The target is CdiI from Gammaproteobacteria.

Target sequence: MRYPCPCCGYLTFDEEPCGTYEICPVCYWEDDIAQNKDPDYDGGANGISLNNAKENFFKYGAIKREFLKNVRKPLDDESL

Starting antibody Fv, numbered sequentially along each chain: VH: QVQLQESGPGLVKPSQTLSLTCSFSGFSMSSSGVVVGWIRQPSGKGLEWLAYILYTGATYYNPSLKSRLTISKDTSKNQVSLKITSVTAADTAVYFCARFPPFYIKYWGQGTLVTVSS VL: DIQMTQSTSSLSASVGDRVTITCRASQRVDDALAWYQQKPGKAVKLLIYYADELKSGVPSRFSGSGSGTDYTLTISSLQQEDFATYFCQQSYDTAWTFGQGTKLEIK

Backbone model:
């Protein structure tokens, strides 16, 4: 069973994202428990808050523009 | 199975408010990655995006129609609603509800015809 | 506002033909492009997303290609059930826009 990324919502995680430090291949969000608990916290593994990362992904397809080269297109079975 | 069903008035008089409801099943608006929106198609014409609402609660509106549109959700009822104020004959169209991940429309409703006529 | 242009509004073809439908964007949309099929009385179907990714369950005779501003939908061997109207759509910006459609008719 795949789990939705907290940032982009695609089913890209093999385990429930509760601080696993997996990186979403679609948006590049790293699963950091502190940022999951506080979506406005801009420290942690990602250096940008979850809420800002969601906005960036919606606008251009990654948590930050510098990671656009690191992400892939979602697969059809990764969307709800 | 993801399913979406539009409901609307069928006939609306000019200057009135058109209210549409999308009832859906197979997903929740509280789930990450859920986007629900409205597209319309006048008879024999192309598709026009109207509005969408994200799982985050953020709303987006077609700029040419923004002053007349309101989109809202009721997560507990699995519904998304659209209101269009001050309708004219130009608002006569088939109205589609759709659900999509960001960047493309994965599921479409069957559409409901709304005619604006006196 | 990004304008999507499908230069052919109607196209006649026979079963078995190879058919190509084109879509041009007024600016680069960098693969943020989808193709939809619409038949009267039926729900609109997604065929292709991200310019060239085939949706699950869509027959392999459908394919998408293109980049930048110029995109195509190809049906390699037309079947009876493929007579429909086809729309492209960009999602590069938040104000989504569609091409006006190409109606594929039986010759």
């Amino acid at each position: 069973m795949r789990y939705p990324c907290p940032c982009c919502g695609y089913l890209t995680f093999d385990e429930e994202p509760c601080g696993t430090y997996e990186i979403c291949p679609v948006c590049y969000w790293e699963d950091d428990i502190a940022q999951n608990k506080d979506p406005d916290y801009d420290g942690g593994a990602n250096g940008i808050s979850l809420n800002n990362a969601k906005e960036n992904f919606f606008k251009y397809g990654a948590i930050k523009r510098e990671f656009l080269k690191n992400v892939r297109k979602p697969l059809d079975d990764e969307s709800l | 199975q993801v399913q979406l069903q539009e409901s609307g008035p069928g006939l609306v008089k000019p200057s009135q408010t058109l209210s549409l409801t999308c009832s859906f099943s197979g997903f929740s608006m509280s789930s990450s990655g859920v986007v629900v929106g409205w597209i319309r198609q006048p008879s024999g014409k192309g598709l026009e995006w109207l509005a969408y609402i994200l799982y985050t609660g953020a709303t987006y509106y077609n700029p040419s129609l923004k002053s007349r549109l309101t989109i809202s959700k009721d997560t507990s009822k699995n519904q998304v609603s659209l209101k269009i104020t001050s309708v004219t004959a130009a608002d006569t169209a088939v109205y589609f509800c759709a659900r999509f991940p960001p960047f493309y429309i994965k599921y479409w409703g069957q559409g409901t015809l709304v005619t604006v006529s006196s | 506002d990004i304008q999507m242009t499908q230069s052919t509004s109607s196209l006649s073809a026979s079963v078995g033909d190879r058919v190509t439908i084109t879509c041009r964007a007024s600016q680069r949309v960098d693969d943020a492009l989808a193709w939809y099929q619409q038949k009267p009385g039926k729900a609109v179907k997604l065929l292709i997303y991200y310019a060239d990714e085939l949706k699950s369950g869509v027959p392999s005779r459908f394919s998408g290609s293109g980049s930048g501003t110029d995109y195509t939908l190809t049906i390699s061997s037309l079947q009876q059930e493929d007579f429909a109207t086809y729309f492209c759509q960009q999602s590069y910006d938040t104000a989504w826009t569609f091409g006006q459609g190409t109606k594929l008719e039986i010759k």

Every structure and every effect on binding described here comes from computation, not experiment.

## Step 1

The starting design, the first parent, receives heavy Y107F/light Y50A. Heavy Y107 grazes target L80, while light Y50 lies against target K73 and P74 and hydrogen-bonds to K73 through its own backbone. The pair is predicted to match the parent, which is retained. Alanine gives up P74 but keeps both interactions with K73, so the ring appears dispensable in this setting.

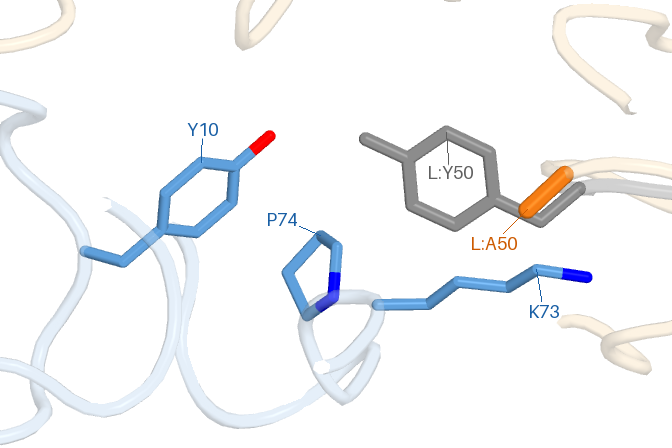
Light Y50A is shown with the old side chain in gray, the new one in orange, and target Y10, K73 and P74 in blue. Each close-up shows one of several predicted models, with close polar atoms joined by dashes; the text goes by what most predictions agree on, which may be fewer bonds.

## Step 2

Heavy Y52M/light K55D replaces a tyrosine resting on target F58 and a lysine at the fringe of target D76. Predicted binding is weakened relative to the parent. The variant cannot be placed reliably, so its contacts are unknown. Losing an aromatic partner for F58 could be costly, as could bringing a negative charge toward D76.

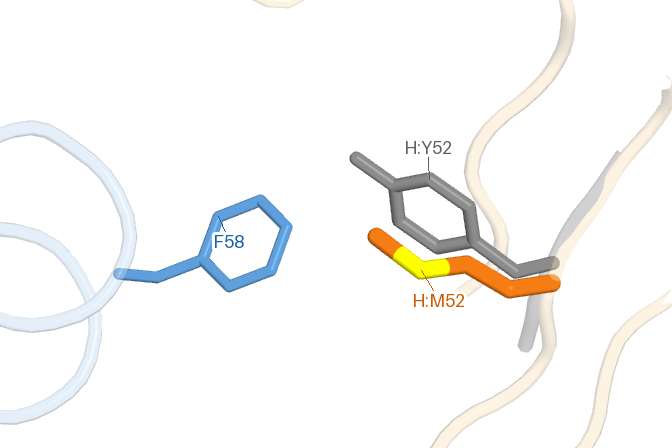
Heavy Y52M is laid onto the parent's pose beside target F58.

## Step 3

Heavy P102G/Y104H alters CDR-H3, where P102 nestles against target Y10, F57 and F58, and Y104 skims target Y10 and S79. Grafting the pair onto the parent loosens its predicted grip. No dependable pose emerges, but glycine would remove both the proline's nonpolar surface and its restraint on the loop. The histidine may share responsibility.

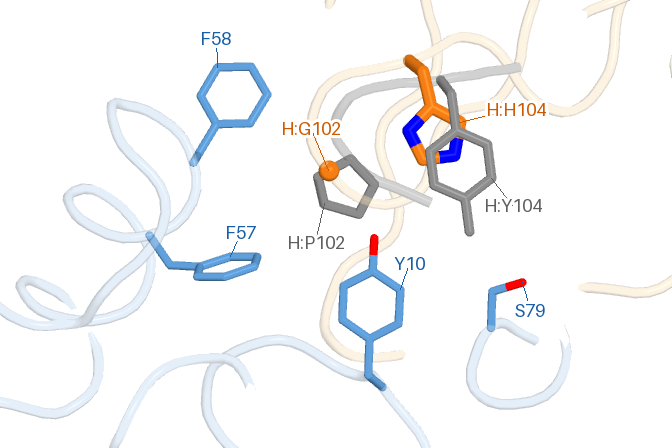
Heavy P102G/Y104H is shown with target Y10, F57, F58 and S79.

## Step 4

Light D31E/T94Y changes two peripheral residues, which brush target K73 and F58 respectively. The predicted binding verdict is neutral, and the parent stays. Light E31 remains marginal, and light Y94 finds no steady partner. Elsewhere, heavy Y104 gains a hydrogen bond to target D76, while heavy F103 loses packing and light Y50 a hydrogen bond. Extra length at these edges seems to add little.

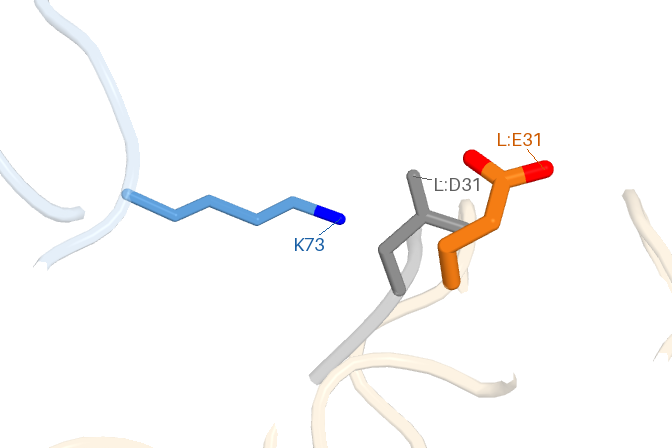
Light D31E appears beside target K73.

## Step 5

Heavy P101V/Y104M replaces a proline lying on target Y10 and the tyrosine that skims target Y10 and S79. In the prediction, this set performs about as well as the parent, and it is not kept. The valine only grazes target F58, and the methionine has no lasting contact. Surrounding changes may offset one another: heavy F100 meets F58, for example, as heavy Y60 leaves it.

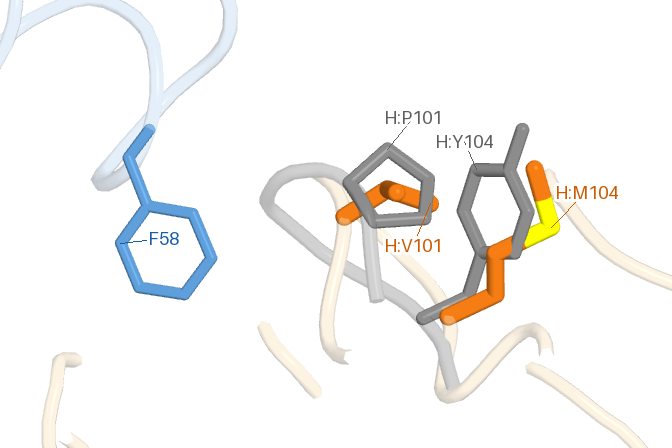
Heavy P101V/Y104M is shown near target F58, with the parent laid onto the new pose.

## Step 6

Heavy L54I/light L33F alters a CDR-H2 leucine that sits on target F58 and a CDR-L1 leucine with no steady target contact. Computed binding improves, and the variant becomes the parent. Heavy I54 still meets F58, and light F33 stays out of contact. Heavy F103 gains packing with target P74, heavy Y104 bonds to target D76, and heavy Y55 moves its hydrogen bond from the backbone of target C7 to that of K54. The benefit may come from resettled loops, and neither substitution can be credited alone.

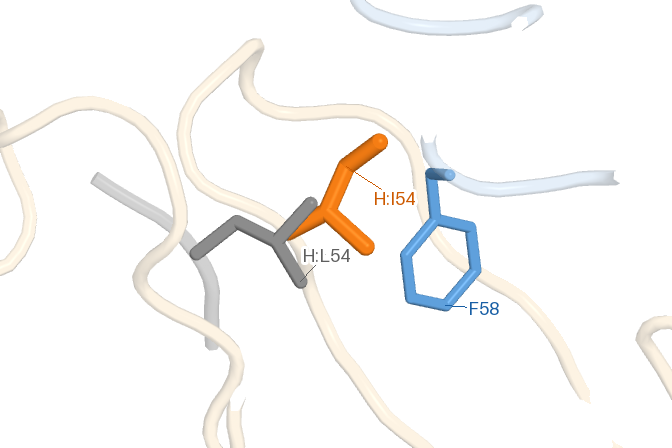
Heavy L54I is shown against target F58.

## Step 7

The single substitution heavy Y55D replaces a CDR-H2 tyrosine that leans on target K54 and hydrogen-bonds to its backbone. Grafting it onto the parent improves the modelled grip, and it is carried forward. Aspartate forms a salt bridge with K54, while heavy S32 and A58 gain packing with target P6 and E55 respectively. A compact, oppositely charged group probably suits this lysine better than a bulky ring, even though heavy Y60 loses a hydrogen bond to E55.

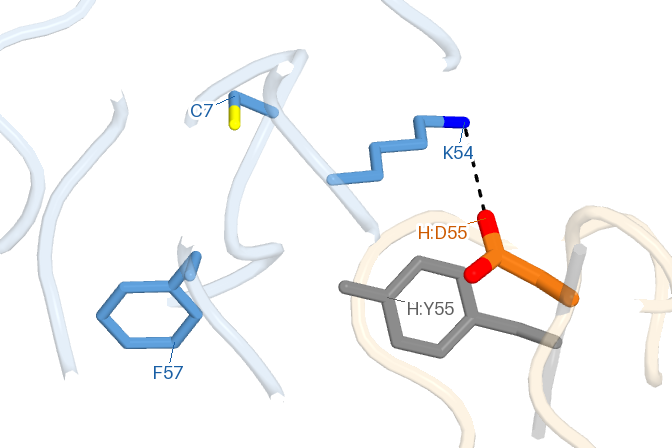
Heavy Y55D appears with target C7, K54 and F57.

## Step 8

Heavy T56Y/F103L changes a threonine tucked against target N51 and K54 and a phenylalanine that now only brushes target G61 and P74. The predicted verdict is strongly unfavorable. The tyrosine lies on target K54 and E55, and the leucine has no steady contact. Heavy A58 also parts from E55, and heavy P102 from target F57. Bulk beside the target helix may displace its neighbors, or the phenylalanine may have supported CDR-H3.

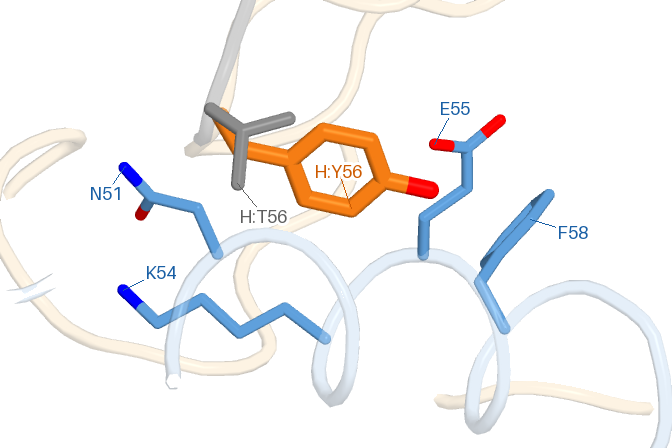
Heavy T56Y is shown among target N51, K54, E55 and F58.

## Step 9

Heavy D55Y/light Y92L restores tyrosine in place of the aspartate paired with target K54 and changes a CDR-L3 residue lacking steady contact. The set is predicted to underperform the parent. Heavy Y55 rests on K54 without a salt bridge, heavy Y60 regains its bond to target E55, and light L92 grazes target K59. Together with step 7, this suggests that the charge pair matters.

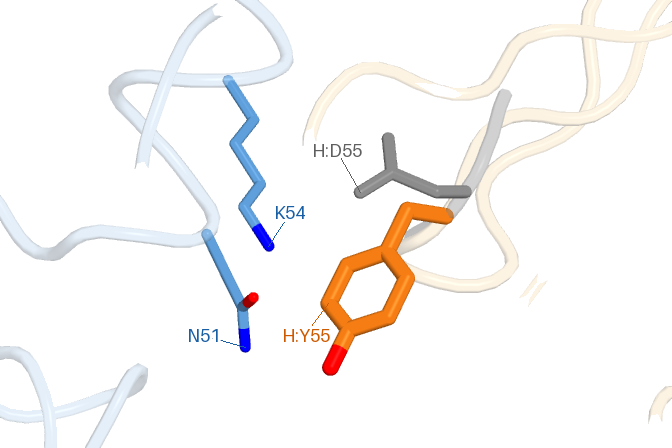
Heavy D55Y appears beside target N51 and K54.

## Step 10

Heavy G33W/P102M enlarges a glycine at the edge of target C7, C8 and G9 and replaces the proline lying on target Y10 and F57. Modelled binding is weaker than the parent's. Tryptophan reaches target C8, K54, F57 and F58, while methionine meets target F57, F58 and Y60 and bonds to Y10 through its own backbone. Heavy S32, however, loses its hold on target P6. The added surface may not repay the disturbance to the loops, whose shapes often depend on glycine and proline.

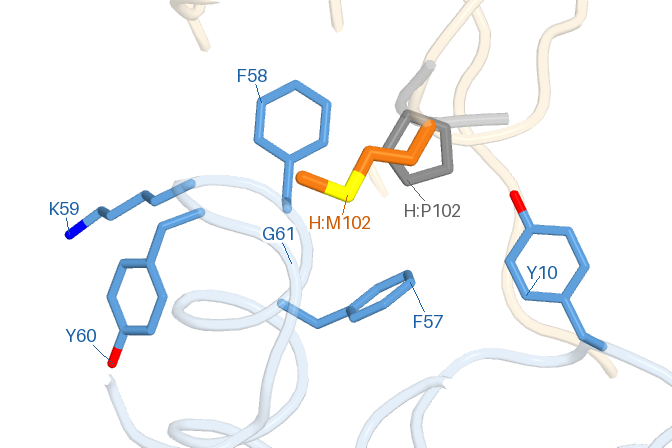
Heavy P102M is shown with target Y10 and the stretch from F57 to G61.

## Step 11

Heavy A58G removes the methyl group of an alanine touching target E55. The substitution leaves the predicted grip essentially unchanged and is not adopted. Glycine scarcely reaches E55, but heavy T56 and Y60 both gain hydrogen bonds to it, which plausibly compensates.

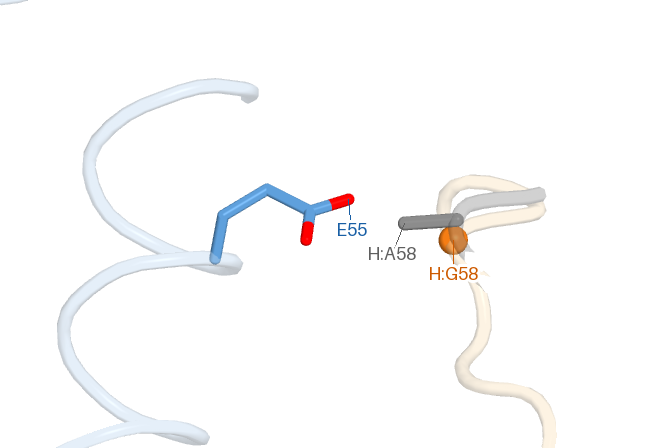
Heavy A58G appears beside target E55.

## Step 12

Heavy Y60L replaces a CDR-H2 ring that lies across target F58 and K59. The computed binding verdict is unfavorable. Leucine holds no steady contact with the target. Because the substitution stands alone, the loss belongs to this position, where hydrophobicity without the tyrosine's reach and flat face is apparently insufficient.

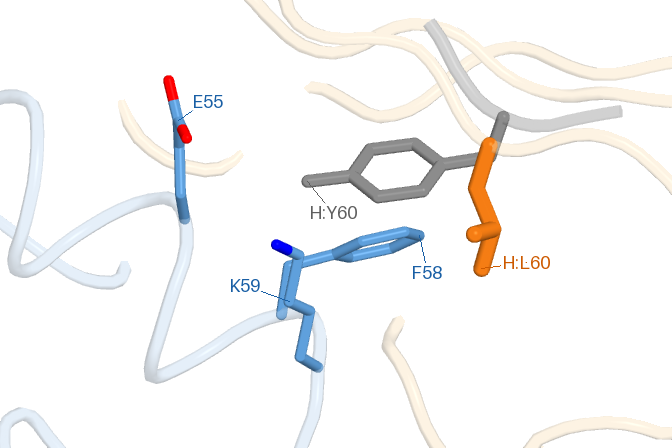
Heavy Y60L is shown with target E55, F58 and K59.

## Step 13

Heavy G33A/I54L adds a methyl group near target C7, C8 and G9 and returns leucine to the position touching target E55 and F58. The set is predicted to match the parent, which remains in place. Alanine settles on C8, and leucine keeps both of the isoleucine's partners. Either aliphatic isomer thus seems acceptable at heavy 54, a further reason not to assign the gain in step 6 to isoleucine alone.

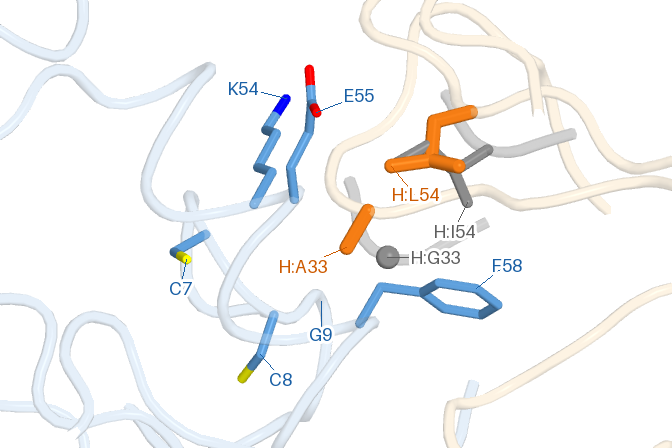
Heavy G33A/I54L appears with target C7, C8, G9, K54, E55 and F58.

## Step 14

Heavy Y52W/T56R changes the tyrosine on target F58 and the threonine against target N51 and K54. Predicted binding is weakened relative to the parent. Tryptophan still meets F58, and arginine keeps N51 while exchanging K54 for a salt bridge with target E55. These contacts do not readily explain the loss, although a long cation may sit poorly near K54.

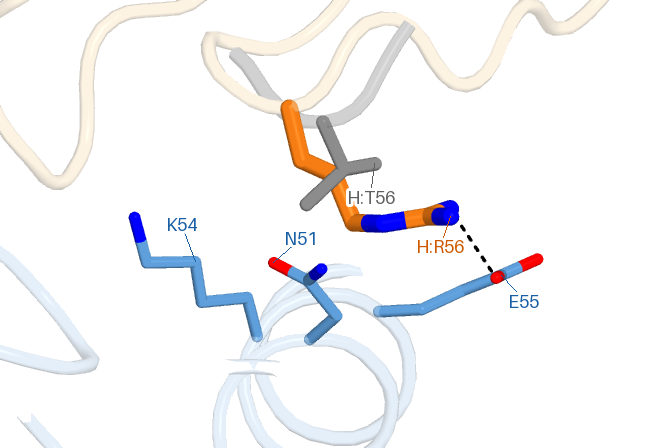
Heavy T56R is shown with target N51, K54 and E55.

## Step 15

Heavy Y52W/light A32Q again enlarges the ring on target F58, this time alongside a change to an alanine that skims target K73. Grafting these onto the parent leaves its computed grip about the same, and neither is kept. Tryptophan now only grazes F58, and glutamine remains marginal to K73. Tolerance of tryptophan here points toward arginine as the liability in step 14, without proving it.

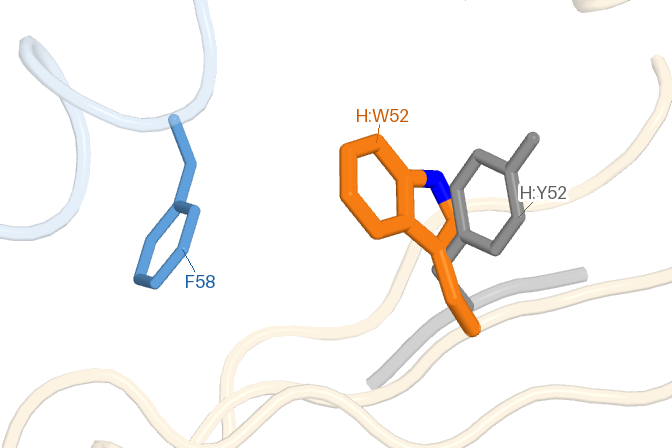
Heavy Y52W appears beside target F58.

## Step 16

Heavy S32A/V34T alters CDR-H1, where S32 touches target P6 and hydrogen-bonds to its backbone, and V34 has no steady target contact. The predicted verdict is favorable, making this variant the parent. Alanine keeps the packing without the hydrogen bond, and threonine stays out of contact. In CDR-H3, heavy K106 and Y107 take over from heavy R99 in bonding to the backbone of target L80. The gain may therefore be indirect, and it cannot be divided between the substitutions.

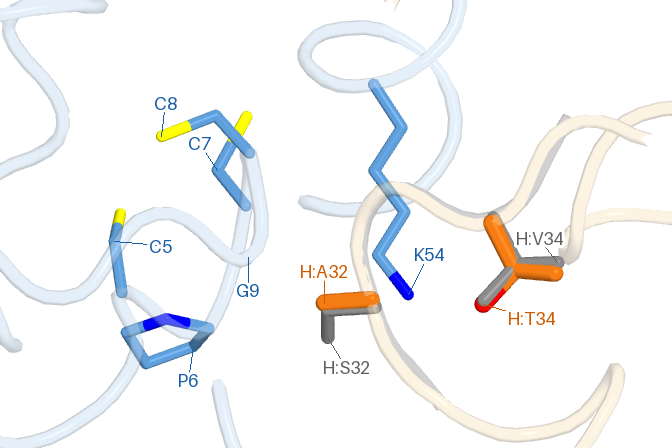
Heavy S32A/V34T is shown with target C5 through G9 and K54.

## Step 17

Light E53R/D93T replaces two acidic residues, neither in steady contact with the target in this parent. The set is predicted to underperform the parent. Arginine hydrogen-bonds to the backbone of target P74 but lies against target K73, bringing like charges together, while threonine finds no partner. Heavy P101 and P102 lose target Y10, and heavy F103 shifts from target F57 to target Y60 and G61. Both repulsion and the altered CDR-H3 packing may contribute.

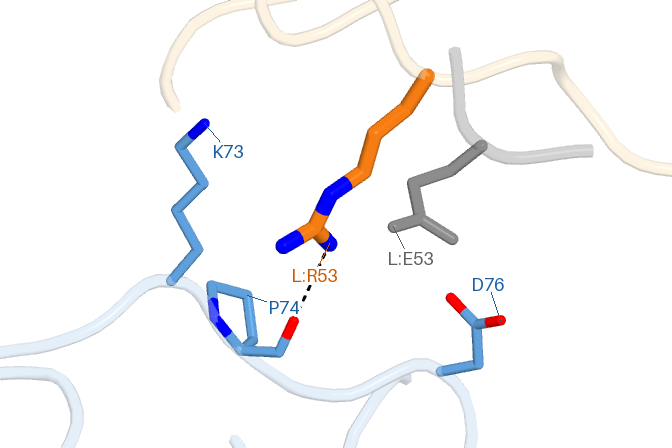
Light E53R appears with target K73, P74 and D76.

## The resulting design

The best design comes from step 16 and carries heavy S32A/V34T/L54I/Y55D with light L33F. It is predicted to bind far better than the starting design, and its modelled interface is of moderate confidence.

Final sequence: VH: QVQLQESGPGLVKPSQTLSLTCSFSGFSMSSAGTVVGWIRQPSGKGLEWLAYIIDTGATYYNPSLKSRLTISKDTSKNQVSLKITSVTAADTAVYFCARFPPFYIKYWGQGTLVTVSS VL: DIQMTQSTSSLSASVGDRVTITCRASQRVDDAFAWYQQKPGKAVKLLIYYADELKSGVPSRFSGSGSGTDYTLTISSLQQEDFATYFCQQSYDTAWTFGQGTKLEIK

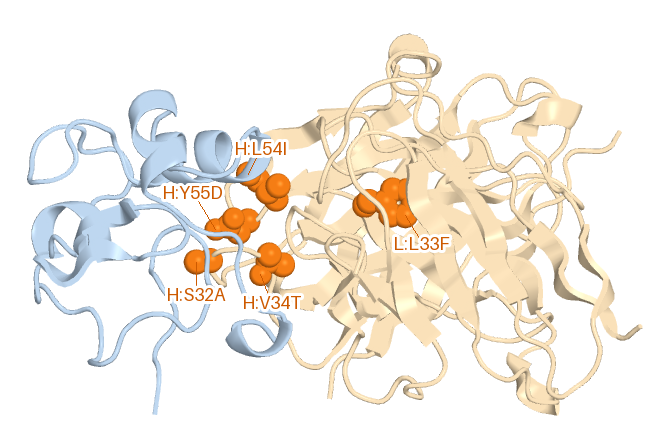
The whole final complex shows the target in pale blue and the binder in pale orange, with orange spheres for side chains that differ from the start.

## What the predictions favor

The predictions favor a nonpolar, partly aromatic surface around target F58 and the nearby F57 and Y10. Heavy 52 suits an aromatic ring, heavy 54 a branched aliphatic side chain, and heavy 60 tyrosine over leucine. Heavy P102 touches all three of these target residues and seems worth preserving, since both variants replacing it fare worse, although each carries a second substitution.

Around this patch, the models favor complementary charges. The clearest case is aspartate at heavy 55 opposite target K54. In the final model, light D31 also pairs with target K73, and heavy K106 and light K55 with target D76, while heavy K106 and Y107 hydrogen-bond to the backbone at the target's C-terminus.

Small residues appear to suit heavy 32, 33 and 56. The predictions argue against bulk at heavy 33 or 56, a positive charge beside target K73 and a negative one near target D76, though these cautions all rest on paired substitutions. A new contact or salt bridge is no assurance of better predicted binding, particularly when existing loop packing is lost along the way.